Designing a minibinder against 2-amino-4-hydroxy-6-hydroxymethyldihydropteridine diphosphokinase from Chloroflexota

Target sequence: MKQSPDVYVLLGSNIDPYENMKRALAYLRAHCEVLAVSSVYRTPPQEFLDQDDFLNMAVKLHTQLDAMSFKTKIGGGLEKALNRVRDPNNRAGPRTIDLDISLWGDAVFEYGHKPWRVPDKDILRFAYVAIPLAELAPDFIHPETGQTLSQIAASLDASGIEKLALDLNDM

Starting binder sequence: QEYEFPDWLDEKQKKLFERLYELAKEKVKEEGLDVDLNKLGEYIVHEGMKWGIDESDFEKKETIASVFLEDFLKENQ

Here is the predicted structure of the unmutated complex.
């Protein structure tokens, strides 16, 4: 069996986010080889004042799926498992969890219908993406910029981002 | 260029998503739309998995296929 590249995903939630982050991590552990998880980070709401804070965490994992299959089978399955609104004719209901593929080893490619890409462009744009990834792989060299994730995270505005002392296994 | 359904779909899922894809393709043809059929198929499977479409949705398949096609066109054209 071919060795999987190190895959990094970013989980995010702003609806019951502690519980849904915990459930999301359990889902990934049940369906993938999870190698490491970052701390959970809290970002205050950006635009709409009645929203919960966003929580984000990065997960390092291995998979035998290609990126599109992973996004669809695992990402889609996760959204189904955690979303309680089920109306395929009216899909405007709340969404409890997002899974984004941030890195696929050191590869650079696009995939899927949207399309998506790795490395995720948001690594270079948002501290809430870069910081959890830099926690897991501070010395990883971004294949497009030549910077380490630590350098990238340090270059971004981290105002309002808080590293939480949460233990998602403790209930 | 036809979409190839992934081999990790079980047989019931595959038959269901194939039917949605064929219904969407019929609408594309009827309306003369210029659509990347491979991306359409990827979209249908991704959304079907995300929303948990199953056998209980079979009587609504034509509506679901139309909604998926409409949403795909908004996102990809």
């Amino acid at each position: 069996m071919k060795q999987s590249p190190d895959v990094y995903v970013l989980l995010g939630s702003n609806i019951d986010p502690y519980e849904n982050m915990k459930r999301a991590l359990a889902y990934l552990r049940a369906h993938c080889e999870v190698l490491a998880v970052s701390s959970v980070y809290r970002t205050p709401p950006q635009e709409f004042l009645d929203q919960d804070d966003f929580l984000n965490m990065a997960v390092k994992l291995h998979t035998q799926l290609d990126a599109m299959s992973f996004k669809t089978k695992i990402g889609g399955g996760l959204e189904k498992a955690l979303n309680r609104v089920r109306d395929p004719n009216n899909r405007a209901g709340p969404r409890t969890i997002d899974l984004d593929i941030s890195l696929w080893g050191d590869a650079v490619f696009e995939y899927g219908h949207k399309p998506w890409r790795v490395p995720d462009k948001d690594i270079l744009r948002f501290a809430y993406v870069a910081i959890p990834l830099a926690e897991l792989a501070p010395d990883f060299i971004h294949p497009e910029t030549g910077q380490t994730l630590s350098q990238i995270a340090a270059s971004l505005d981290a105002s309002g981002i808080e590293k939480l002392a949460l233990d998602l296994n403790d209930m | 260029q036809e979409y190839e359904f992934p081999d990790w779909l079980d047989e019931k899922q595959k038959k269901l998503f194939e039917r949605l894809y064929e219904l969407a393709k019929e609408k594309v043809k009827e309306e003369g739309l210029d659509v990347d059929l491979n991306k359409l198929g990827e979209y249908i499977v991704h959304e079907g998995m995300k929303w948990g479409i199953d056998e209980s949705d079979f009587e609504k398949k034509e509506t679901i296929a139309s909604v998926f096609l409409e949403d795909f066109l908004k996102e990809n054209q």

All structures and binding outcomes described here were computed, and none was measured.

(1) F68Y ranked worse than the starting design, which remained the parent. Phe68, in the binder's third helix, had rested against target Arg91, but with tyrosine no reliable binding arrangement emerged. Tyrosine adds only a hydroxyl, so that group may have lacked room or a hydrogen-bonding partner.

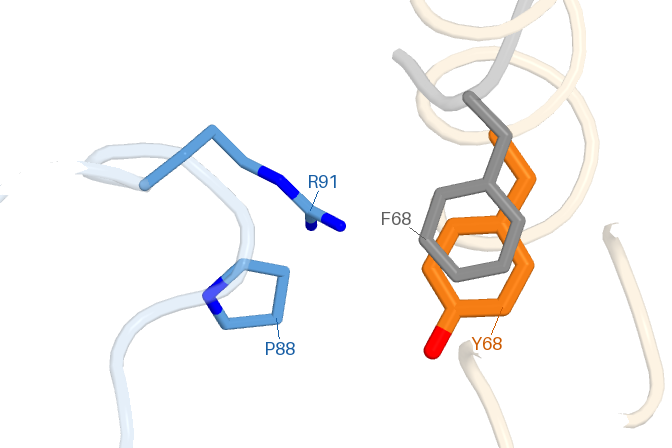
F68Y beside target Pro88 and Arg91, with the old side chain gray, the new one orange and the target's residues blue. The close-ups each come from a single predicted structure, whose polar contacts are dashed; the discussion ignores those that don't recur across predictions.

(2) E47K+D57L+D71E+N76G also ranked worse, and the complex could not be modelled with confidence. In the parent, Glu47 of the second helix and Asp71 of the third had formed salt bridges with target Arg91, and Asp57 had paired with target Arg86. Binder Asn76 had only grazed target His113 and Lys114. Reversing one charge and removing another plausibly weakened the attraction to the arginines, although no single mutation could be blamed.

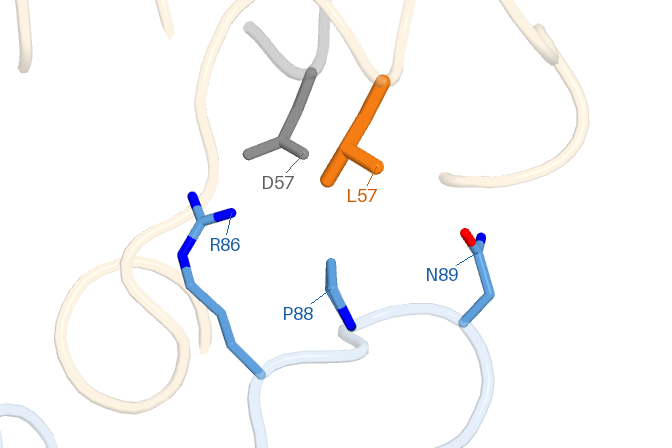
D57L near target Arg86, Pro88 and Asn89, with the candidate overlaid on the parent's pose.

(3) K60R left the ranking about where it was and was not kept. This third-helix position kept its positive charge and made no lasting contact with the target as either residue. Elsewhere, binder His46 gained a hydrogen bond to target Thr72, without evident benefit.

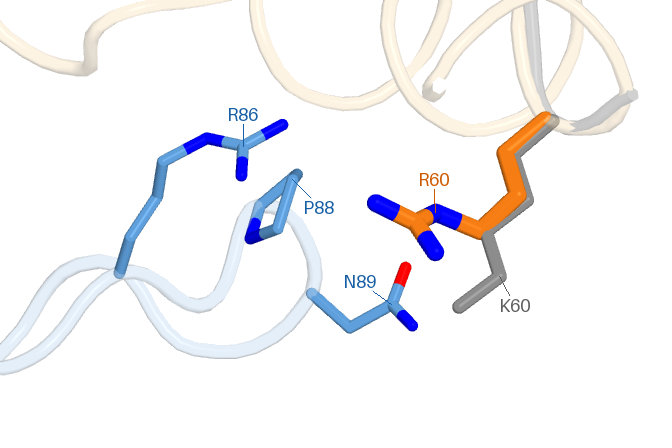
K60R with target Arg86, Pro88 and Asn89.

(4) K39G ranked level with the parent and was set aside. Lys39, in the binder's second helix, had lain against target His113, which glycine scarcely reached. The hydrogen bond from binder His46 to target Thr72 appeared again, and binder Trp51 met target Arg95. Either the lysine contributed little or these gains offset its loss.

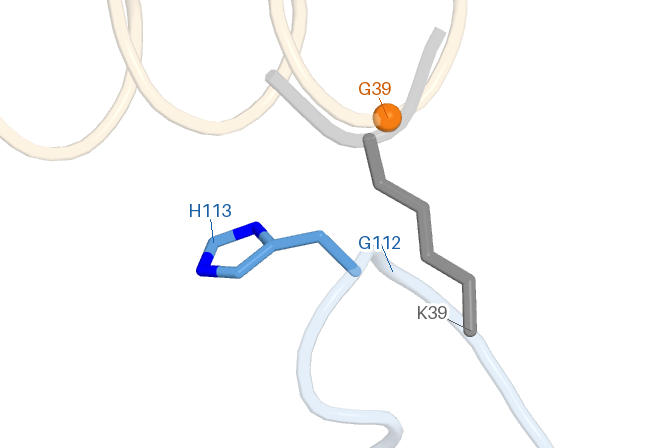
K39G next to target Gly112 and His113.

(5) H46F ranked better and became the parent. Position 46, in the binder's second helix, was surrounded by target Met68, Lys71, Thr72, His113 and Trp116, and phenylalanine touched the same residues that histidine had. The gain therefore probably came from the character of the ring. A site lined by methionine, tryptophan and the carbon chain of a lysine suits a nonpolar group, and phenylalanine has no ring nitrogens that must give up water on burial.

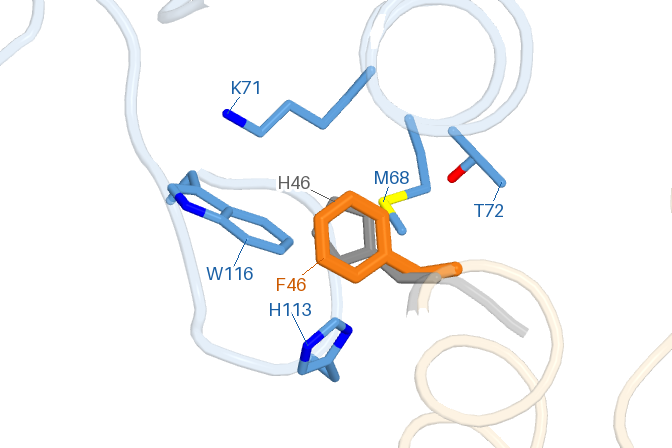
H46F among target Met68, Lys71, Thr72, His113 and Trp116.

(6) With W8Y, the candidate ranked far worse. Trp8, in a loop near the binder's amino terminus, had covered target Ser69, Thr72 and Lys73 and formed a hydrogen bond to Ser69. The tyrosine version found no dependable placement on the target. Although also aromatic and able to donate a hydrogen bond, tyrosine is narrower and holds its donor elsewhere, which suggested that the shape of tryptophan mattered.

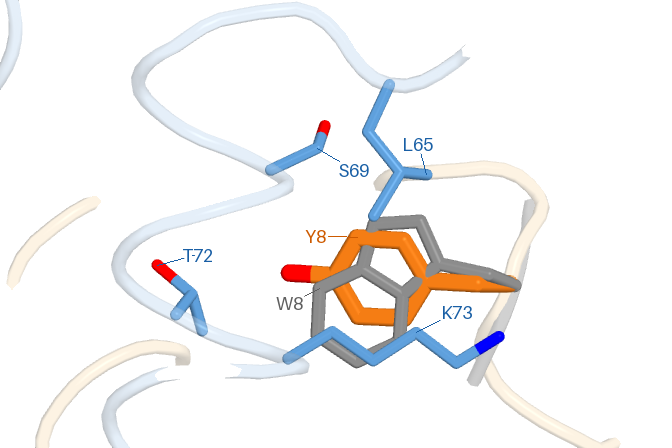
W8Y alongside target Leu65, Ser69, Thr72 and Lys73.

(7) E42T+F46A+W51F+F68V ranked far worse, leaving the predicted complex uncertain. In the parent, Glu42 of the second helix had touched target Gly112 and hydrogen-bonded to the His113 backbone, while Phe46 had filled the site by Trp116. The binder's loop residue Trp51 had leaned on target Arg86 and Arg91, and its Phe68 on Arg91. Every replacement was smaller, so lost packing was a likely cause, but the individual effects could not be separated.

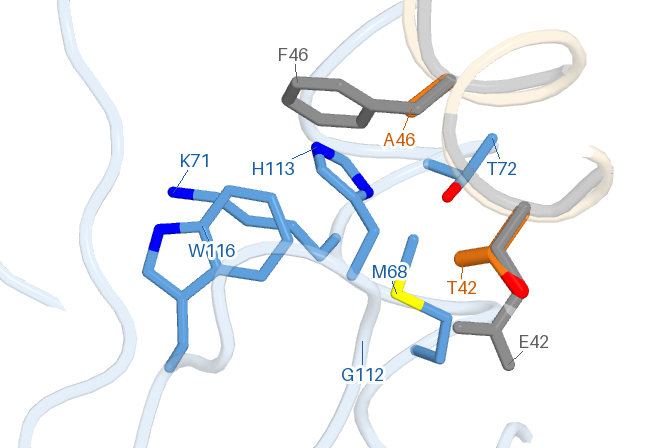
F46A and E42T overlaid on the parent's pose, with target Met68, Lys71, Thr72, Gly112, His113 and Trp116.

(8) E42Q ranked better and was carried forward together with H46F. Like the glutamate, binder Gln42 sat against target Gly112 and made a hydrogen bond to the backbone of His113, so the contacts alone did not explain the gain. Glutamine has nearly the same reach without the charge, and a neutral amide may have been easier to bury against the target's backbone.

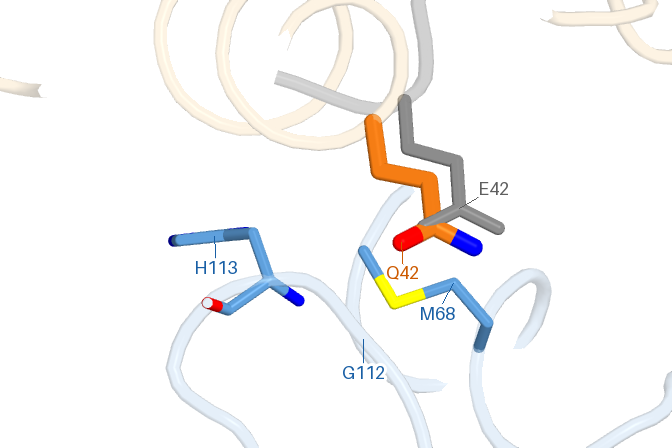
E42Q by target Met68, Gly112 and His113.

(9) K39N made no appreciable difference to the ranking, so the parent stood. Asparagine maintained the contact that lysine had made with target His113. Elsewhere, binder Met49 reached target Gly76, while binder Ile64 lost touch with target Pro88. As with glycine, position 39 seemed to need neither a long side chain nor a positive charge.

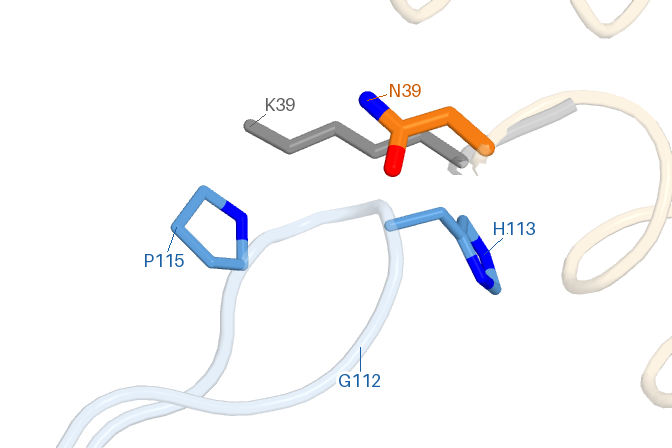
K39N near target Gly112, His113 and Pro115.

(10) K39N+G52L+D57M+F68L ranked better, and all four mutations passed into the new parent. Asn39 still touched target His113. In the loop after the binder's second helix, Gly52 had only brushed target Lys80, whereas Leu52 settled against Arg84, whose carbon chain can offer a nonpolar surface. In the third helix, Met57 just reached target Arg91 where Asp57 had by then held no stable contact, and Leu68 gave up the phenylalanine's contact with Arg91. The binder also shifted on the target. Its Phe46 picked up target Met68 again, while Trp8 lost its hydrogen bond to target Ser69, and Tyr43 and Glu47 lost their hydrogen bond and salt bridge, respectively, to Arg91. New packing may have outweighed these polar losses, but the gain belonged to the set as a whole.

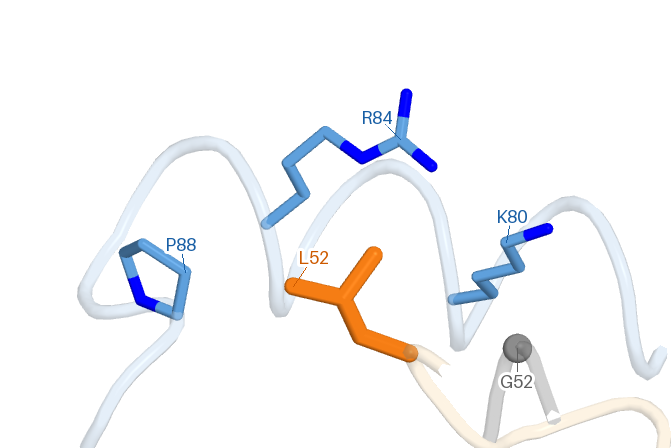
G52L with target Lys80, Arg84 and Pro88.

(11) K50Y ranked far worse than this new parent and gave no trustworthy model of the complex. Lys50, late in the binder's second helix, had lain against target Glu79. A rigid, neutral ring may have been a poor substitute for a flexible, positively charged chain beside an acidic residue.

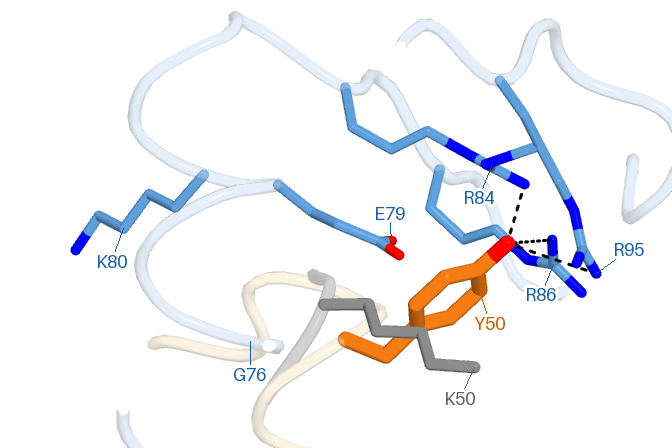
K50Y among target Gly76, Glu79, Lys80, Arg84, Arg86 and Arg95.

(12) The combination W8Q+D10W+Q42W+S56Q ranked far worse, with the binder's position left unresolved. Binder Asp10, in the early loop, and Ser56, in the third helix, had not consistently touched the target. Trp8, however, had covered target Ser69, Thr72 and Lys73, and Gln42 had held the His113 backbone beside Gly112. Removing the large ring from one contact and forcing one into the other could each have done harm.

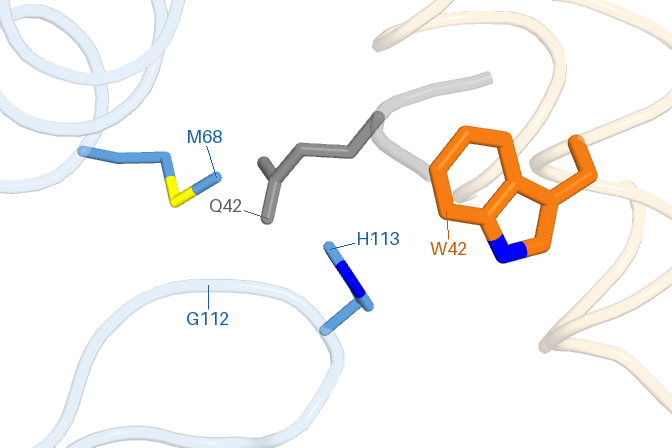
Q42W overlaid on the parent's pose, near target Met68, Gly112 and His113.

(13) L52K ranked worse. The binder's loop lost the leucine contact with target Arg84, and the lysine made only a glancing approach to target Lys80. Binder Trp8 recovered its hydrogen bond to target Ser69, and binder Trp51 met Arg86 and Pro88, but these did not compensate. A positive charge was probably unwelcome among basic neighbours. The result supported a role for Leu52, though it did not measure leucine against the original glycine.

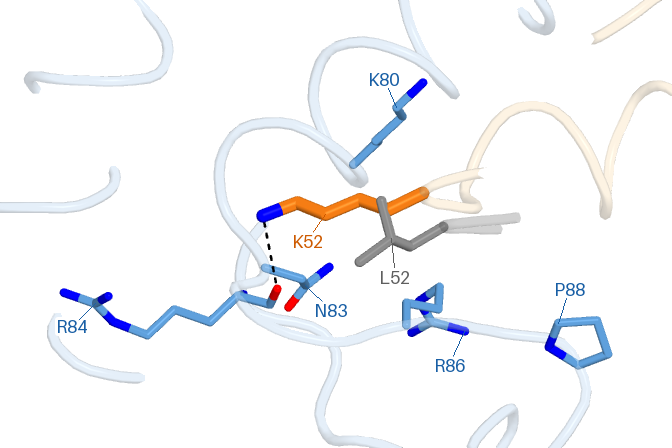
L52K with target Lys80, Asn83, Arg84, Arg86 and Pro88.

(14) Shortening the amide with Q42N gave a candidate that ranked worse. Binder Asn42 touched target Met68 and His113 but lost both the Gly112 contact and the hydrogen bond to the His113 backbone. The return of the bond between binder Trp8 and target Ser69 did not make up for this. With one methylene fewer, asparagine apparently could not place its amide where glutamine had.

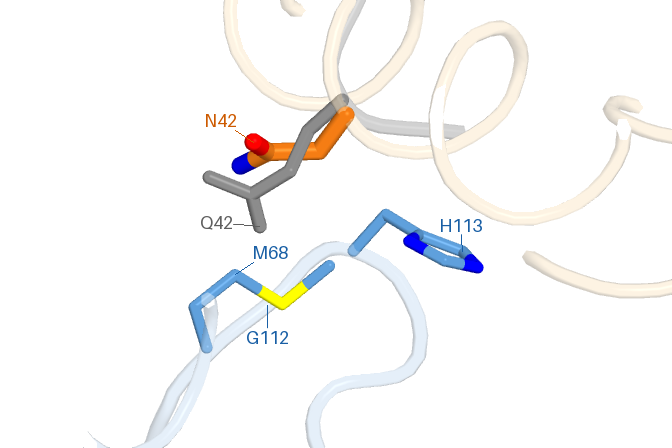
Q42N beside target Met68, Gly112 and His113.

(15) K50S ranked far worse, and no convincing complex was predicted. Serine was probably too short to reproduce the contact of binder Lys50 with target Glu79. Since a small residue had now fared as poorly as a large one, crowding alone could not account for both results. The common loss was lysine's flexible reach and positive charge.

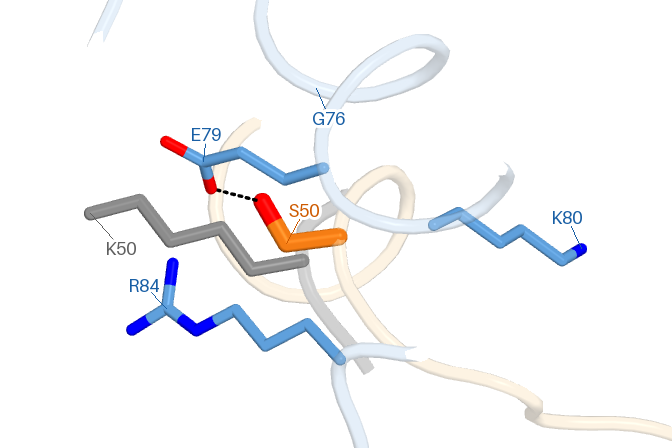
K50S near target Gly76, Glu79, Lys80 and Arg84.

(16) N39H+Y43F+K50N+L52M likewise ranked far worse and yielded no well-defined binding mode. In the parent, Asn39 and Tyr43 of the second helix had both touched target His113, Lys50 had met Glu79, and Leu52 had met Arg84. Given the single substitutions at position 50, losing the lysine was the leading suspect, but the other mutations may have contributed.

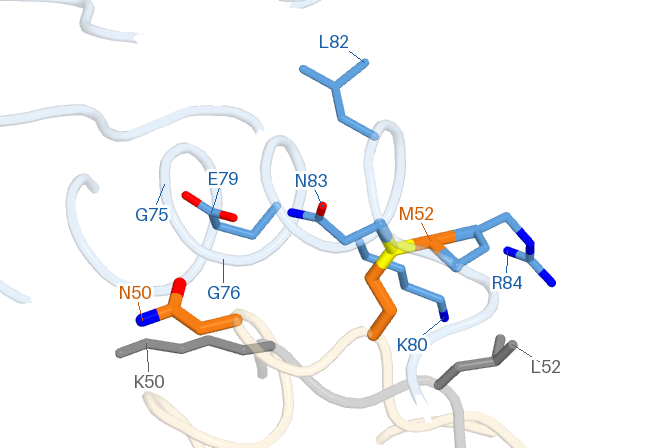
L52M and K50N with target Gly75, Gly76, Glu79, Lys80, Leu82, Asn83 and Arg84.

(17) Q42T ranked far worse, and the binder could not be placed reliably. Threonine is short and branches close to the backbone, so it probably could not reach target Gly112 and the His113 backbone as binder Gln42 had. It is also less favorable in a helix. As with asparagine, polarity without length appeared insufficient.

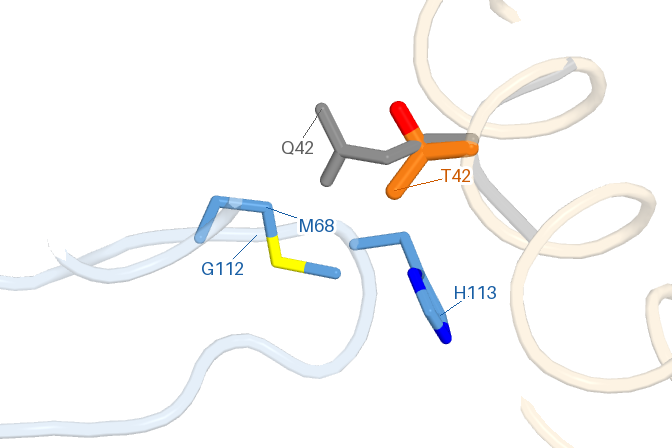
Q42T overlaid on the parent's pose, with target Met68, Gly112 and His113.

The best design was candidate 10, which carried K39N+E42Q+H46F+G52L+D57M+F68L. It ranked far better than the starting design, and its interface was predicted with confidence.

Final binder sequence: QEYEFPDWLDEKQKKLFERLYELAKEKVKEEGLDVDLNNLGQYIVFEGMKWLIDESMFEKKETIASVLLEDFLKENQ

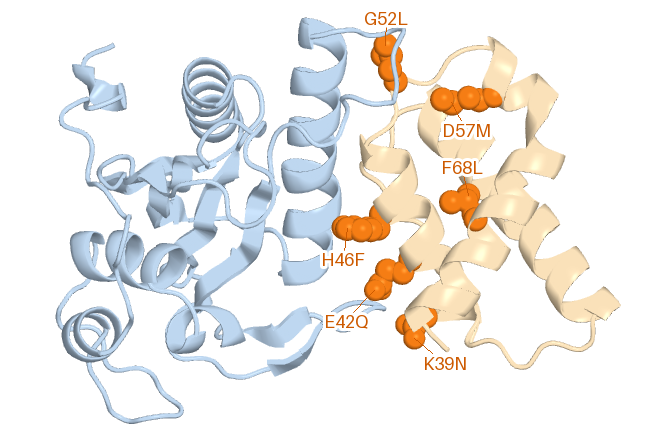
The final complex, with the target pale blue, the binder pale orange and the side chains that differ from the start as orange spheres.

The predictions favored an interface carried by the binder's second helix and two loop residues. Position 46 did better with a nonpolar aromatic ring, with phenylalanine finally lying against target Met68, Lys71, His113 and Trp116. Position 42 did best with glutamine, neutral and long enough to hydrogen-bond to the His113 backbone. Tryptophan was favored at position 8, over target Ser69, Thr72 and Lys73, as was lysine at 50, against Glu79. At 52, nonpolar leucine against target Arg84 was preferred to lysine. Binder Tyr43 on target His113 and binder Met49 on Thr72 and Lys73 added packing, though neither was varied alone, and position 39 tolerated both glycine and asparagine.

The predictions argued against replacing Trp8 or Lys50, shortening the side chain at 42, or putting a positive charge at 52, and tyrosine at binder position 68 was unfavorable in the starting design. The early salt bridges to target Arg86 and Arg91 were absent from the best design, whose modelled binding rested mainly on packing and a well-placed hydrogen bond to the target's backbone.